Antibody Fv replacements against a fungal killer toxin Kp4 domain-containing protein

Target sequence: MHFTTLIASAVLALGVSAEGINCHGSSNCANAGFKLTGLLRTAQDLNDNKWYYNGQHIACWQALDKTGFCAFLQNTGGLPGKDIKKLLQELVNHGCAKCGSVPAFYPSDNDIKSHGMLTVNYVSKTNCNGLC

Starting Fv: VH: QVQLVQSGAEVKKPGASVKVSCKVSGYTFGSYEVHWVRQAPGKGLEWMGGFDVLFSTAIYAQKFQGRVTMTEDTSTDTAYMELSSLRSEDTAVYYCATEDWLSPIKGALLPWGRGTLVTVSS VL: QSALTQPPSASGSPGQSVTISCTGTSSDIGGYNFVSWYQQHPGKAPKLMIYEVSKRPSGVPDRFSGSKSGNTASLTVSGLQAEDEADYYCSSFVVGEDIFVFGTGTKVTVL

Predicted complex (target, then binder):
């Protein structure tokens, strides 16, 4: 009973979303073979200083038929590999098992309209310009 | 709020083509798919194919492979379905419907356009 | 892709329950938990009533329920009301193929 009043006050004080991460994606993300932790492990080989731009398949888990799951940027000015690794780790820490999106400036500024996001999702035709 | 606004009814002759439009508003960043489903008069729903807006890739139902093209114009957020070599049995209401990657609703289509009647007659 | 099989019609009196079956194969209904149900009134677009076998979108009353066993999914409409008179379609999404398969449709009549 007493904590209900305090929670209401704290909610009104928040001007910035505390979360900003989601674990959503294509319905194909229910693929039994793909795991986000595996993609994170592959991504450890990214060059920290190489820059990636929107729509590039940065790191992928690729099936035999060249479908798969890739990390890619949306609505960013580009990000270096060290930031990609950090953001992928944030998806895993949040509890995403397969797919999801994290704001590019997570957690300090979760406005994806301003800064964009890193997304892991299904891709029907992978191109391994990054890591596979 | 997501809205799908479809082009108006069309009357075509056999052998012609039709191009139905679906203007999509309320999504951002291309994080959705547009699917096309048709329904002949008195018949059930039939999936025609889907289009990944972000990567501009389409998957077509085998029945329509070779006759259907699905595209999108990112400058106007308008999806298109073009069906060629029309026959009388292509008379149907053609719906666009979406799958939102950021929605918790999976394996289903929501929302739907109101449909576009295409009549193929001599 | 073969359509999912539904009975062509079902009926009940107000307040009763109606259950509609949707039978597929191990490659669709039996293989994935992506079964959906759509309600369609004449002249209207389909409306999503159930997704992921048994989940309801916001605004769909809990008298609509879904389940599956093996290769057969079911929609149950309890407390039948006049506005429930419509066509009902099941669908299955096949993971990895990005393919939707629709059922043959069931016309529900409220007596």
């Amino acid at each position: 009973m007493h904590f209900t009043t305090l929670i209401a006050s704290a909610v009104l004080a928040l001007g910035v979303s505390a979360e900003g991460i989601n674990c959503h994606g294509s319905s194909n993300c229910a693929n039994a073979g793909f795991k986000l932790t595996g993609l994170l492990r592959t991504a450890q080989d990214l060059n920290d200083n190489k820059w990636y731009y929107n729509g590039q398949h940065i790191a992928c888990w690729q099936a035999l038929d060249k479908t798969g799951f890739c990390a890619f940027l949306q609505n960013t000015g580009g990000l270096p590999g060290k930031d990609i690794k950090k953001l992928l780790q944030e998806l895993v820490n949040h509890g995403c098992a397969k797919c999801g999106s994290v704001p590019a400036f997570y957690p300090s500024d979760n406005d994806i309209k301003s800064h964009g996001m890193l997304t892991v999702n299904y891709v029907s035709k992978t191109n391994c310009n990054g890591l596979c | 709020q997501v809205q799908l606004v479809q082009s108006g009814a069309e009357v075509k002759k056999p052998g012609a083509s039709v191009k139905v439009s679906c203007k999509v508003s309320g999504y951002t960043f291309g994080s959705y798919e547009v699917h096309w489903v048709r329904q002949a008069p008195g018949k059930g729903l039939e999936w025609m194919g889907g289009f990944d807006v972000l990567f501009s890739t389409a998957i077509y139902a085998q029945k329509f492979q070779g006759r259907v093209t699905m595209t999108e114009d990112t400058s106007t957020d308008t999806a298109y379905m073009e069906l060629s070599s029309l026959r009388s049995e292509d008379t149907a209401v053609y719906y666009c419907a979406t799958e939102d990657w950021l929605s918790p609703i999976k394996g289903a289509l929501l929302p739907w356009g109101r449909g576009t009647l295409v009549t193929v007659s001599s | 892709q073969s359509a999912l099989t539904q009975p062509p019609s079902a009926s009940g009196s107000p307040g009763q329950s109606v259950t509609i079956s949707c039978t597929g194969t191990s490659s669709d209904i039996g293989g994935y938990n992506f079964v959906s149900w759509y309600q369609q009134h004449p002249g209207k677009a389909p409306k999503l009533m159930i997704y992921e076998v048994s989940k309801r979108p916001s605004g769909v009353p809990d008298r609509f329920s879904g389940s599956k066993s093996g290769n057969t999914a079911s929609l149950t409409v309890s407390g039948l009301q006049a506005e429930d008179e419509a066509d009902y379609y099941c669908s299955s999404f096949v993971v990895g193929e990005d393919i939707f398969v629709f059922g043959t449709g069931t016309k529900v009549t409220v007596l």

The site comprised the target's N22–N31 stretch of loop and short helix, strand residues F72, Q74, M117 and N121–V123, and surrounding positions including G55, H57, I112, K113, S124 and K125. Binder residues carry H: (heavy) or L: (light), and target residues have no prefix. Numbering is sequential along each chain. All structures and effects on binding were computed, and none was tested experimentally.

1. H:L54→A shortened a CDR-H2 leucine that rested against F72. The mutant was predicted to be a far worse binder than the starting design, which remained the current lead. No reliable binding arrangement emerged. Alanine was probably too small to cover the aromatic ring.

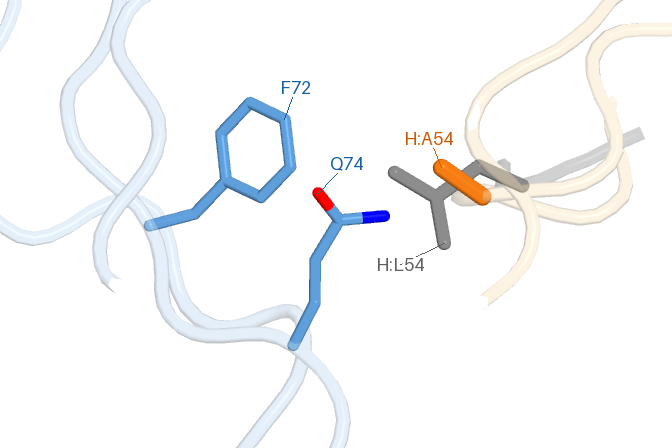
H:L54→A beside F72 and Q74, with the old side chain gray, the new one orange and target residues blue. These views use one predicted model apiece and draw its polar contacts as dashes; only those that persist from model to model count as bonds in the text.

2. H:P104→M + H:G107→A altered CDR-H3, where the proline grazed H24 and the glycine backbone hydrogen-bonded to S27. With these replacements, predicted affinity fell steeply. The new contacts could not be established. Removing proline may have loosened the loop, or the added methyl at H:107 may have crowded it, but neither effect was isolated.

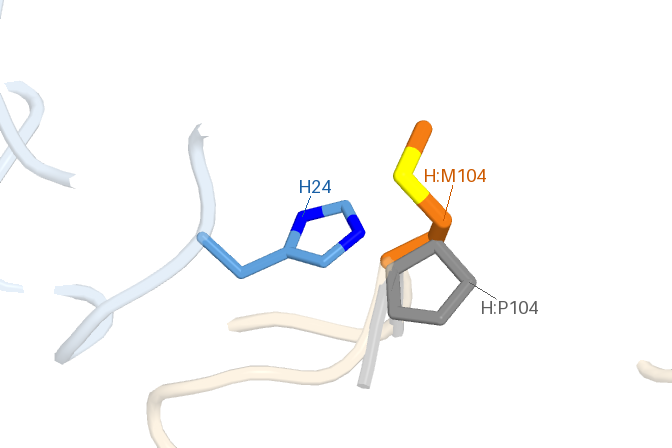
H:P104→M near H24, overlaid on the current lead's pose.

3. H:L102→I + H:G107→M changed a CDR-H3 leucine that brushed N22, H24 and S101, along with the glycine bonded to S27. Carrying both, the Fv was expected to bind far worse than the current lead. Its placement on the target was uncertain. This turn might need glycine's small size and backbone freedom, although the accompanying replacements confounded both glycine tests.

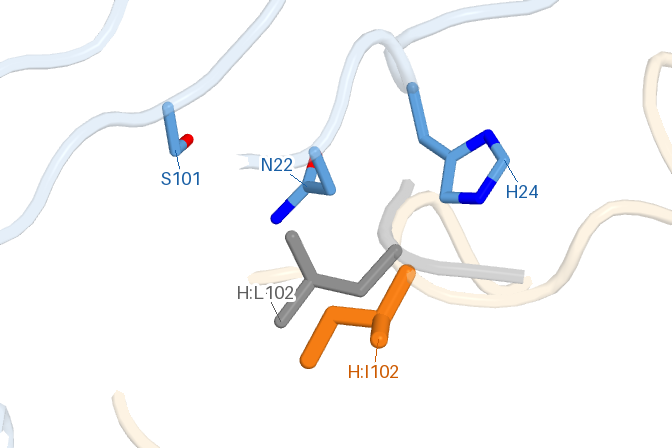
H:L102→I near N22, H24 and S101, overlaid on the current lead's pose.

4. H:S31→P + H:L102→I paired the same leucine replacement with removal of a CDR-H1 serine that hydrogen-bonded to Q74. In modelled binding, this mutant was severely impaired. It yielded no dependable contacts. Proline lacks a hydroxyl and restricts the backbone, while isoleucine branches closer to the backbone than leucine, so either could have contributed.

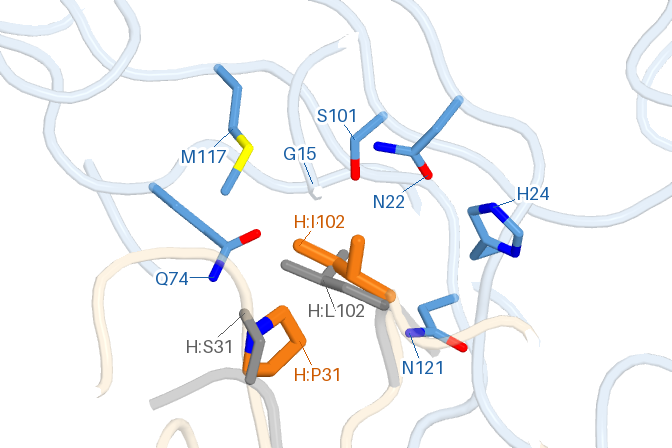
H:S31→P + H:L102→I with target residues including N22, H24, Q74 and S101.

5. L:F93→L removed a CDR-L3 ring that lay against the helix residues S27 and N28. With leucine installed, the Fv was predicted to be a much inferior binder. The complex was poorly defined. A branched aliphatic group probably could not reproduce the ring's flat surface against the helix.

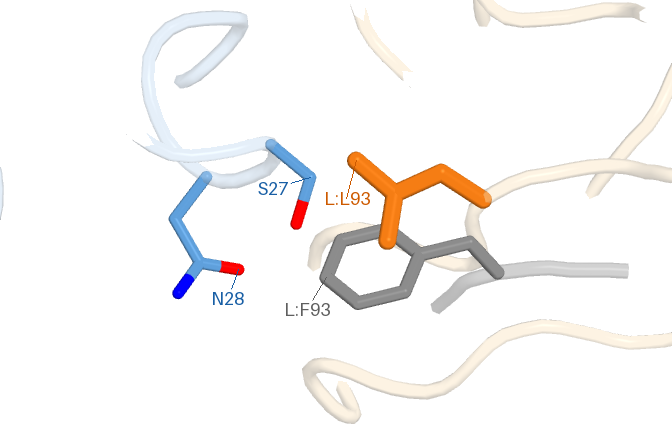
L:F93→L beside S27 and N28.

6. L:F93→M exchanged that ring at S27 and N28 for a flexible, unbranched side chain. Computed binding deteriorated sharply versus the current lead. No convincing bound structure resulted. Together with the leucine result, this suggested that the position needed the ring's shape or bulk as well as its hydrophobicity.

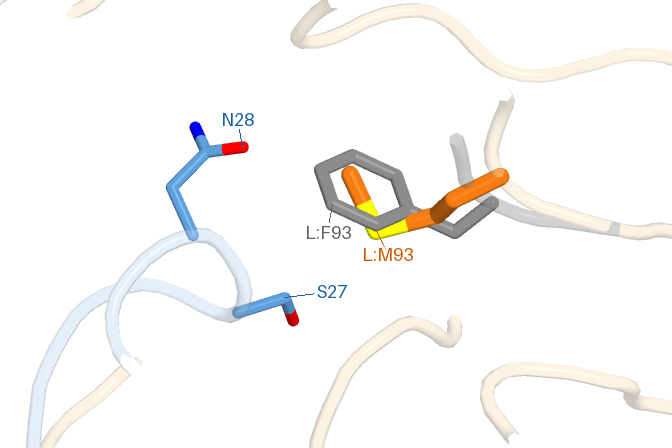
L:F93→M beside S27 and N28, superimposed on the current lead's pose.

7. H:K106→P + L:V95→T replaced a CDR-H3 lysine hydrogen-bonded to the G25 backbone and a CDR-L3 valine touching N28 and A30. The prediction was a far worse binder. Its interface could not be assigned with confidence. Proline cannot donate a hydrogen bond, and threonine puts a hydroxyl where valine offers a methyl. Either change might have caused the loss.

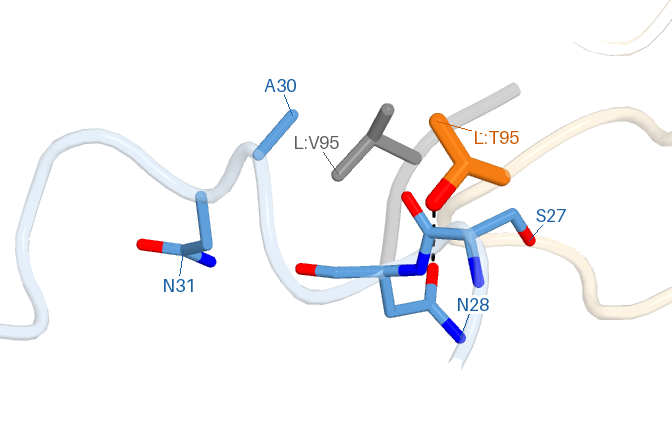
L:V95→T among S27, N28, A30 and N31.

8. H:S103→D put a negative charge on CDR-H3, where serine only skimmed H24. Through this replacement, estimated affinity dropped greatly. No trustworthy complex was obtained, and the faint original contact did not explain so large an effect.

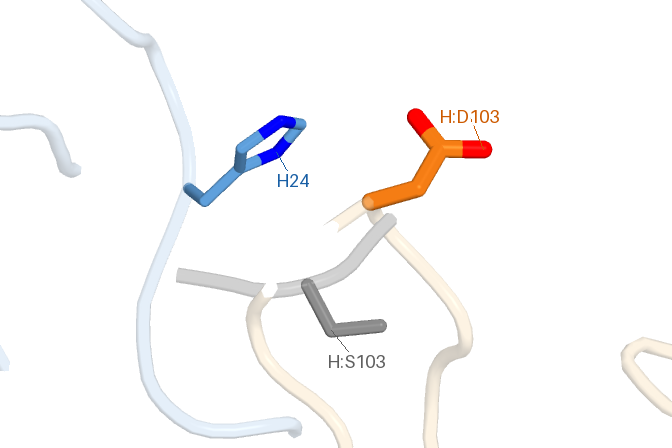
H:S103→D near H24, superimposed on the current lead's pose.

9. H:T57→D introduced a carboxylate in CDR-H2, where threonine hydrogen-bonded to S124. Carrying it, the Fv was predicted to bind better, and it displaced the starting design as the current lead. Aspartate kept the S124 bond and also leaned against K125. An acid plausibly suited this lysine-bearing loop, although no salt bridge was seen.

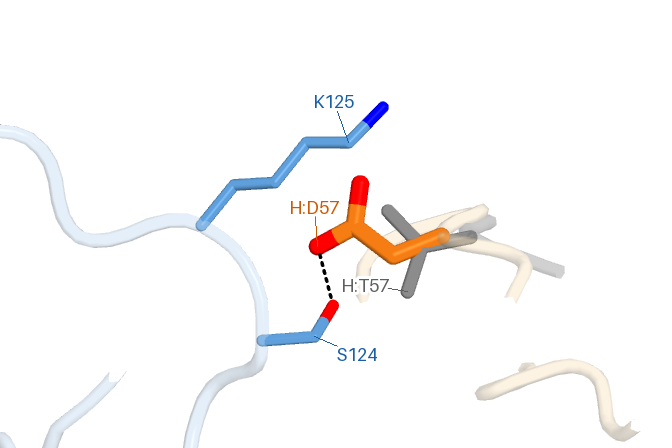
H:T57→D beside S124 and K125.

10. L:F93→L again removed the ring against S27 and N28, now with H:D57 present. Predicted binding was heavily impaired relative to the current lead. The bound geometry was again unresolved, suggesting that the CDR-H2 gain could not offset the missing light-chain ring.

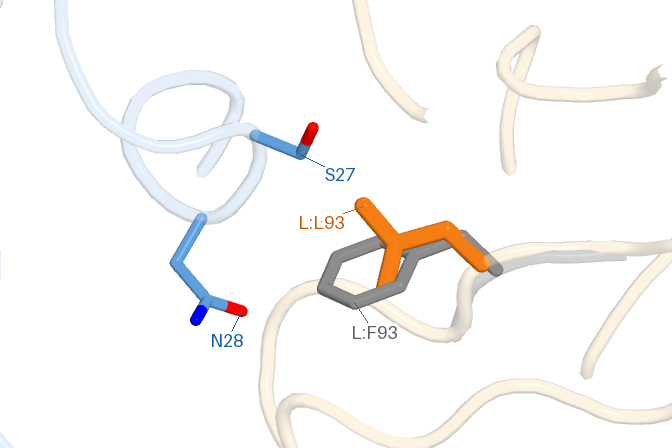
L:F93→L beside S27 and N28, overlaid on the current lead's pose.

11. L:F34→I replaced a CDR-L1 ring that covered S27 and A30. With isoleucine installed, the Fv was expected to be an inferior binder, and the current lead stood. L:I34 only grazed S27, while L:Y32 gained a contact with the target's A32. Reduced coverage of the helix probably outweighed that gain.

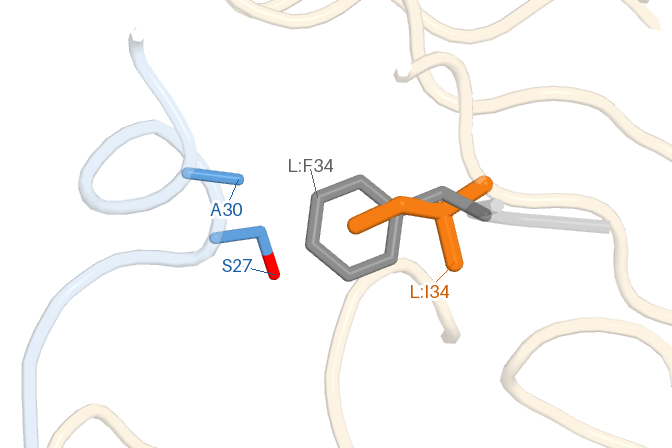
L:F34→I beside S27 and A30.

12. H:L102→Y + L:F34→V enlarged the leucine lightly touching N22 and H24 and shrank the side chain against S27 and A30. Modelled binding deteriorated drastically versus the current lead. The Fv could not be placed reliably. Valine may have left the helix uncovered, or the tyrosine hydroxyl may have been hard to accommodate, but the pair did not separate these explanations.

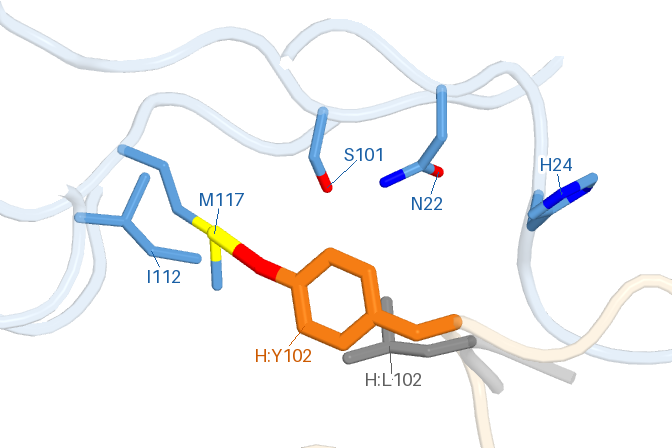
H:L102→Y with N22, H24, S101, I112 and M117.

13. H:T28→D changed a CDR-H1 threonine that had no persistent target contact. The mutant was predicted to be a better binder and became the current lead, retaining H:D57. H:D28 formed a salt bridge with K113. The gain likely came from giving an unused position a charge complementary to this helix lysine.

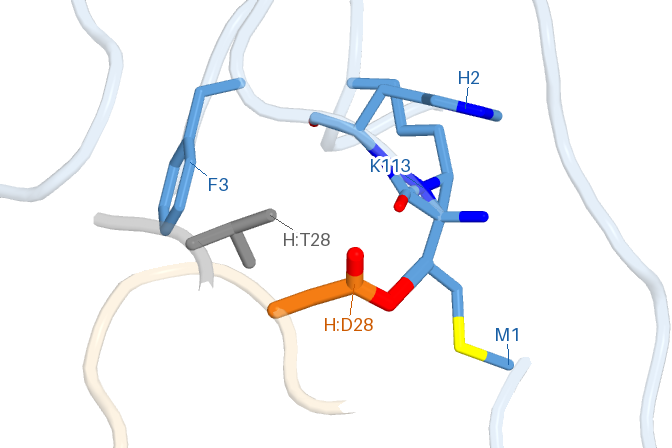
H:T28→D with K113 and the target's M1, H2 and F3.

14. H:L54→F put an aromatic ring in place of the leucine resting on F72. Through this replacement, predicted affinity rose, and the mutant became the current lead. H:F54 contacted G55 and Q74 as well as F72. Elsewhere, H:W101 reached F72, and H:D57 lost its hydrogen bond to S124. Fuller coverage around F72 probably paid for that loss, consistent with alanine's poor showing at H:54.

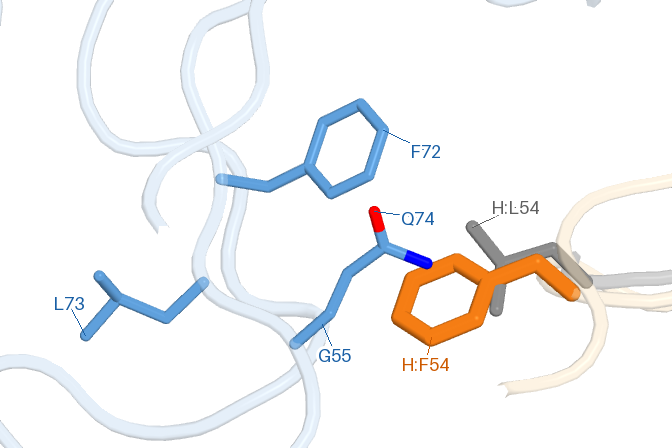
H:L54→F among G55, F72, L73 and Q74.

15. H:L102→F + L:F34→L added a ring where leucine brushed N22, H24 and S101, and removed the ring lying on S27 and A30. Carrying both, the Fv was computed to bind better than the current lead and succeeded it. H:F102 settled against N22 and M117, whereas L:L34 only skimmed S27 and A30. Packing was lost between H:I59 and S124, H:W101 and S26, and L:D98 and N28. The new ring, lacking tyrosine's hydroxyl, may have suited the nonpolar M117, and leucine may have fitted L:34 more easily than β-branched isoleucine or valine. Neither replacement was tested alone, so the gain belonged to the pair.

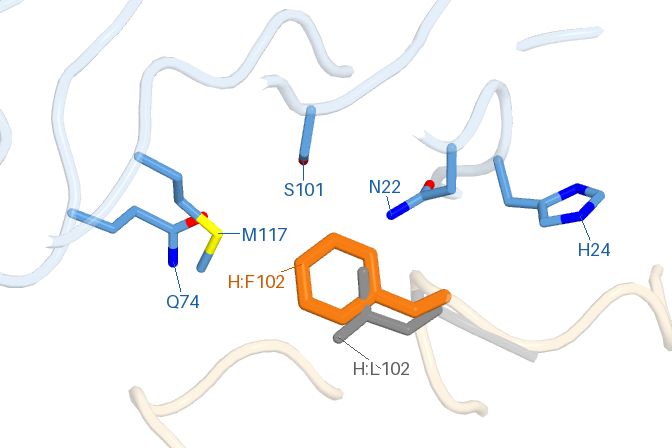
H:L102→F with N22, H24, Q74, S101 and M117.

The best design overall combined H:T28→D + H:L54→F + H:T57→D + H:L102→F + L:F34→L. It was predicted to bind far better than the starting Fv, with a confidently modelled interface.

Final Fv: VH: QVQLVQSGAEVKKPGASVKVSCKVSGYDFGSYEVHWVRQAPGKGLEWMGGFDVFFSDAIYAQKFQGRVTMTEDTSTDTAYMELSSLRSEDTAVYYCATEDWFSPIKGALLPWGRGTLVTVSS VL: QSALTQPPSASGSPGQSVTISCTGTSSDIGGYNLVSWYQQHPGKAPKLMIYEVSKRPSGVPDRFSGSKSGNTASLTVSGLQAEDEADYYCSSFVVGEDIFVFGTGTKVTVL

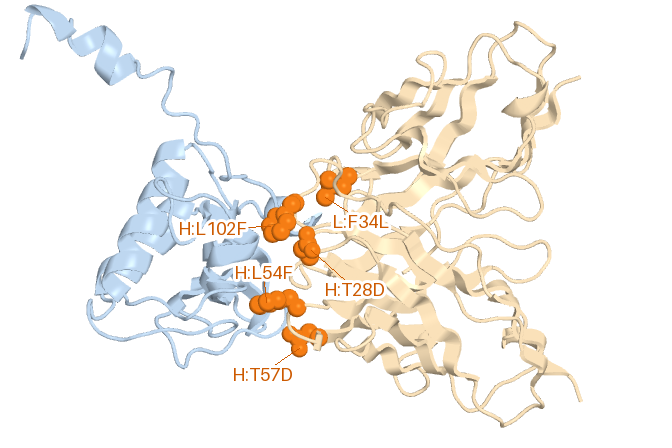
The whole final complex, with the target pale blue, the binder pale orange and side chains differing from the start as orange spheres.

The predictions favored a broad aromatic surface against this target. H:F54, H:F55 and H:W101 gathered around F72, while H:F29 met N75, I112, K113 and M117. L:F93 covered S27 and N28, with the small, nonpolar L:V95 nearby on N28, A30 and N31. H:F102 reached N22 and M117, and was favored in combination with L:L34.

Polar contacts complemented these rings. H:S31 and the H:F29 backbone hydrogen-bonded to Q74, H:E99 and the H:G107 backbone to S27, H:K106 and the H:W101 backbone to G25, and L:D98 to N28. Acids were favored near target lysines, at H:28 for K113 and at H:57 for K125, although H:D57 was no longer among the final contacts.

The predictions argued against alanine at H:54, leucine or methionine at L:93, isoleucine at L:34 and aspartate at H:103. Proline at H:31 or H:106 and larger residues at H:107 also looked risky, though only from paired replacements. Overall, the models favored preserving the CDR-H3 hydrogen bonds and the L:F93 ring while adding aromatic bulk near F72 and negative charge beside the lysines.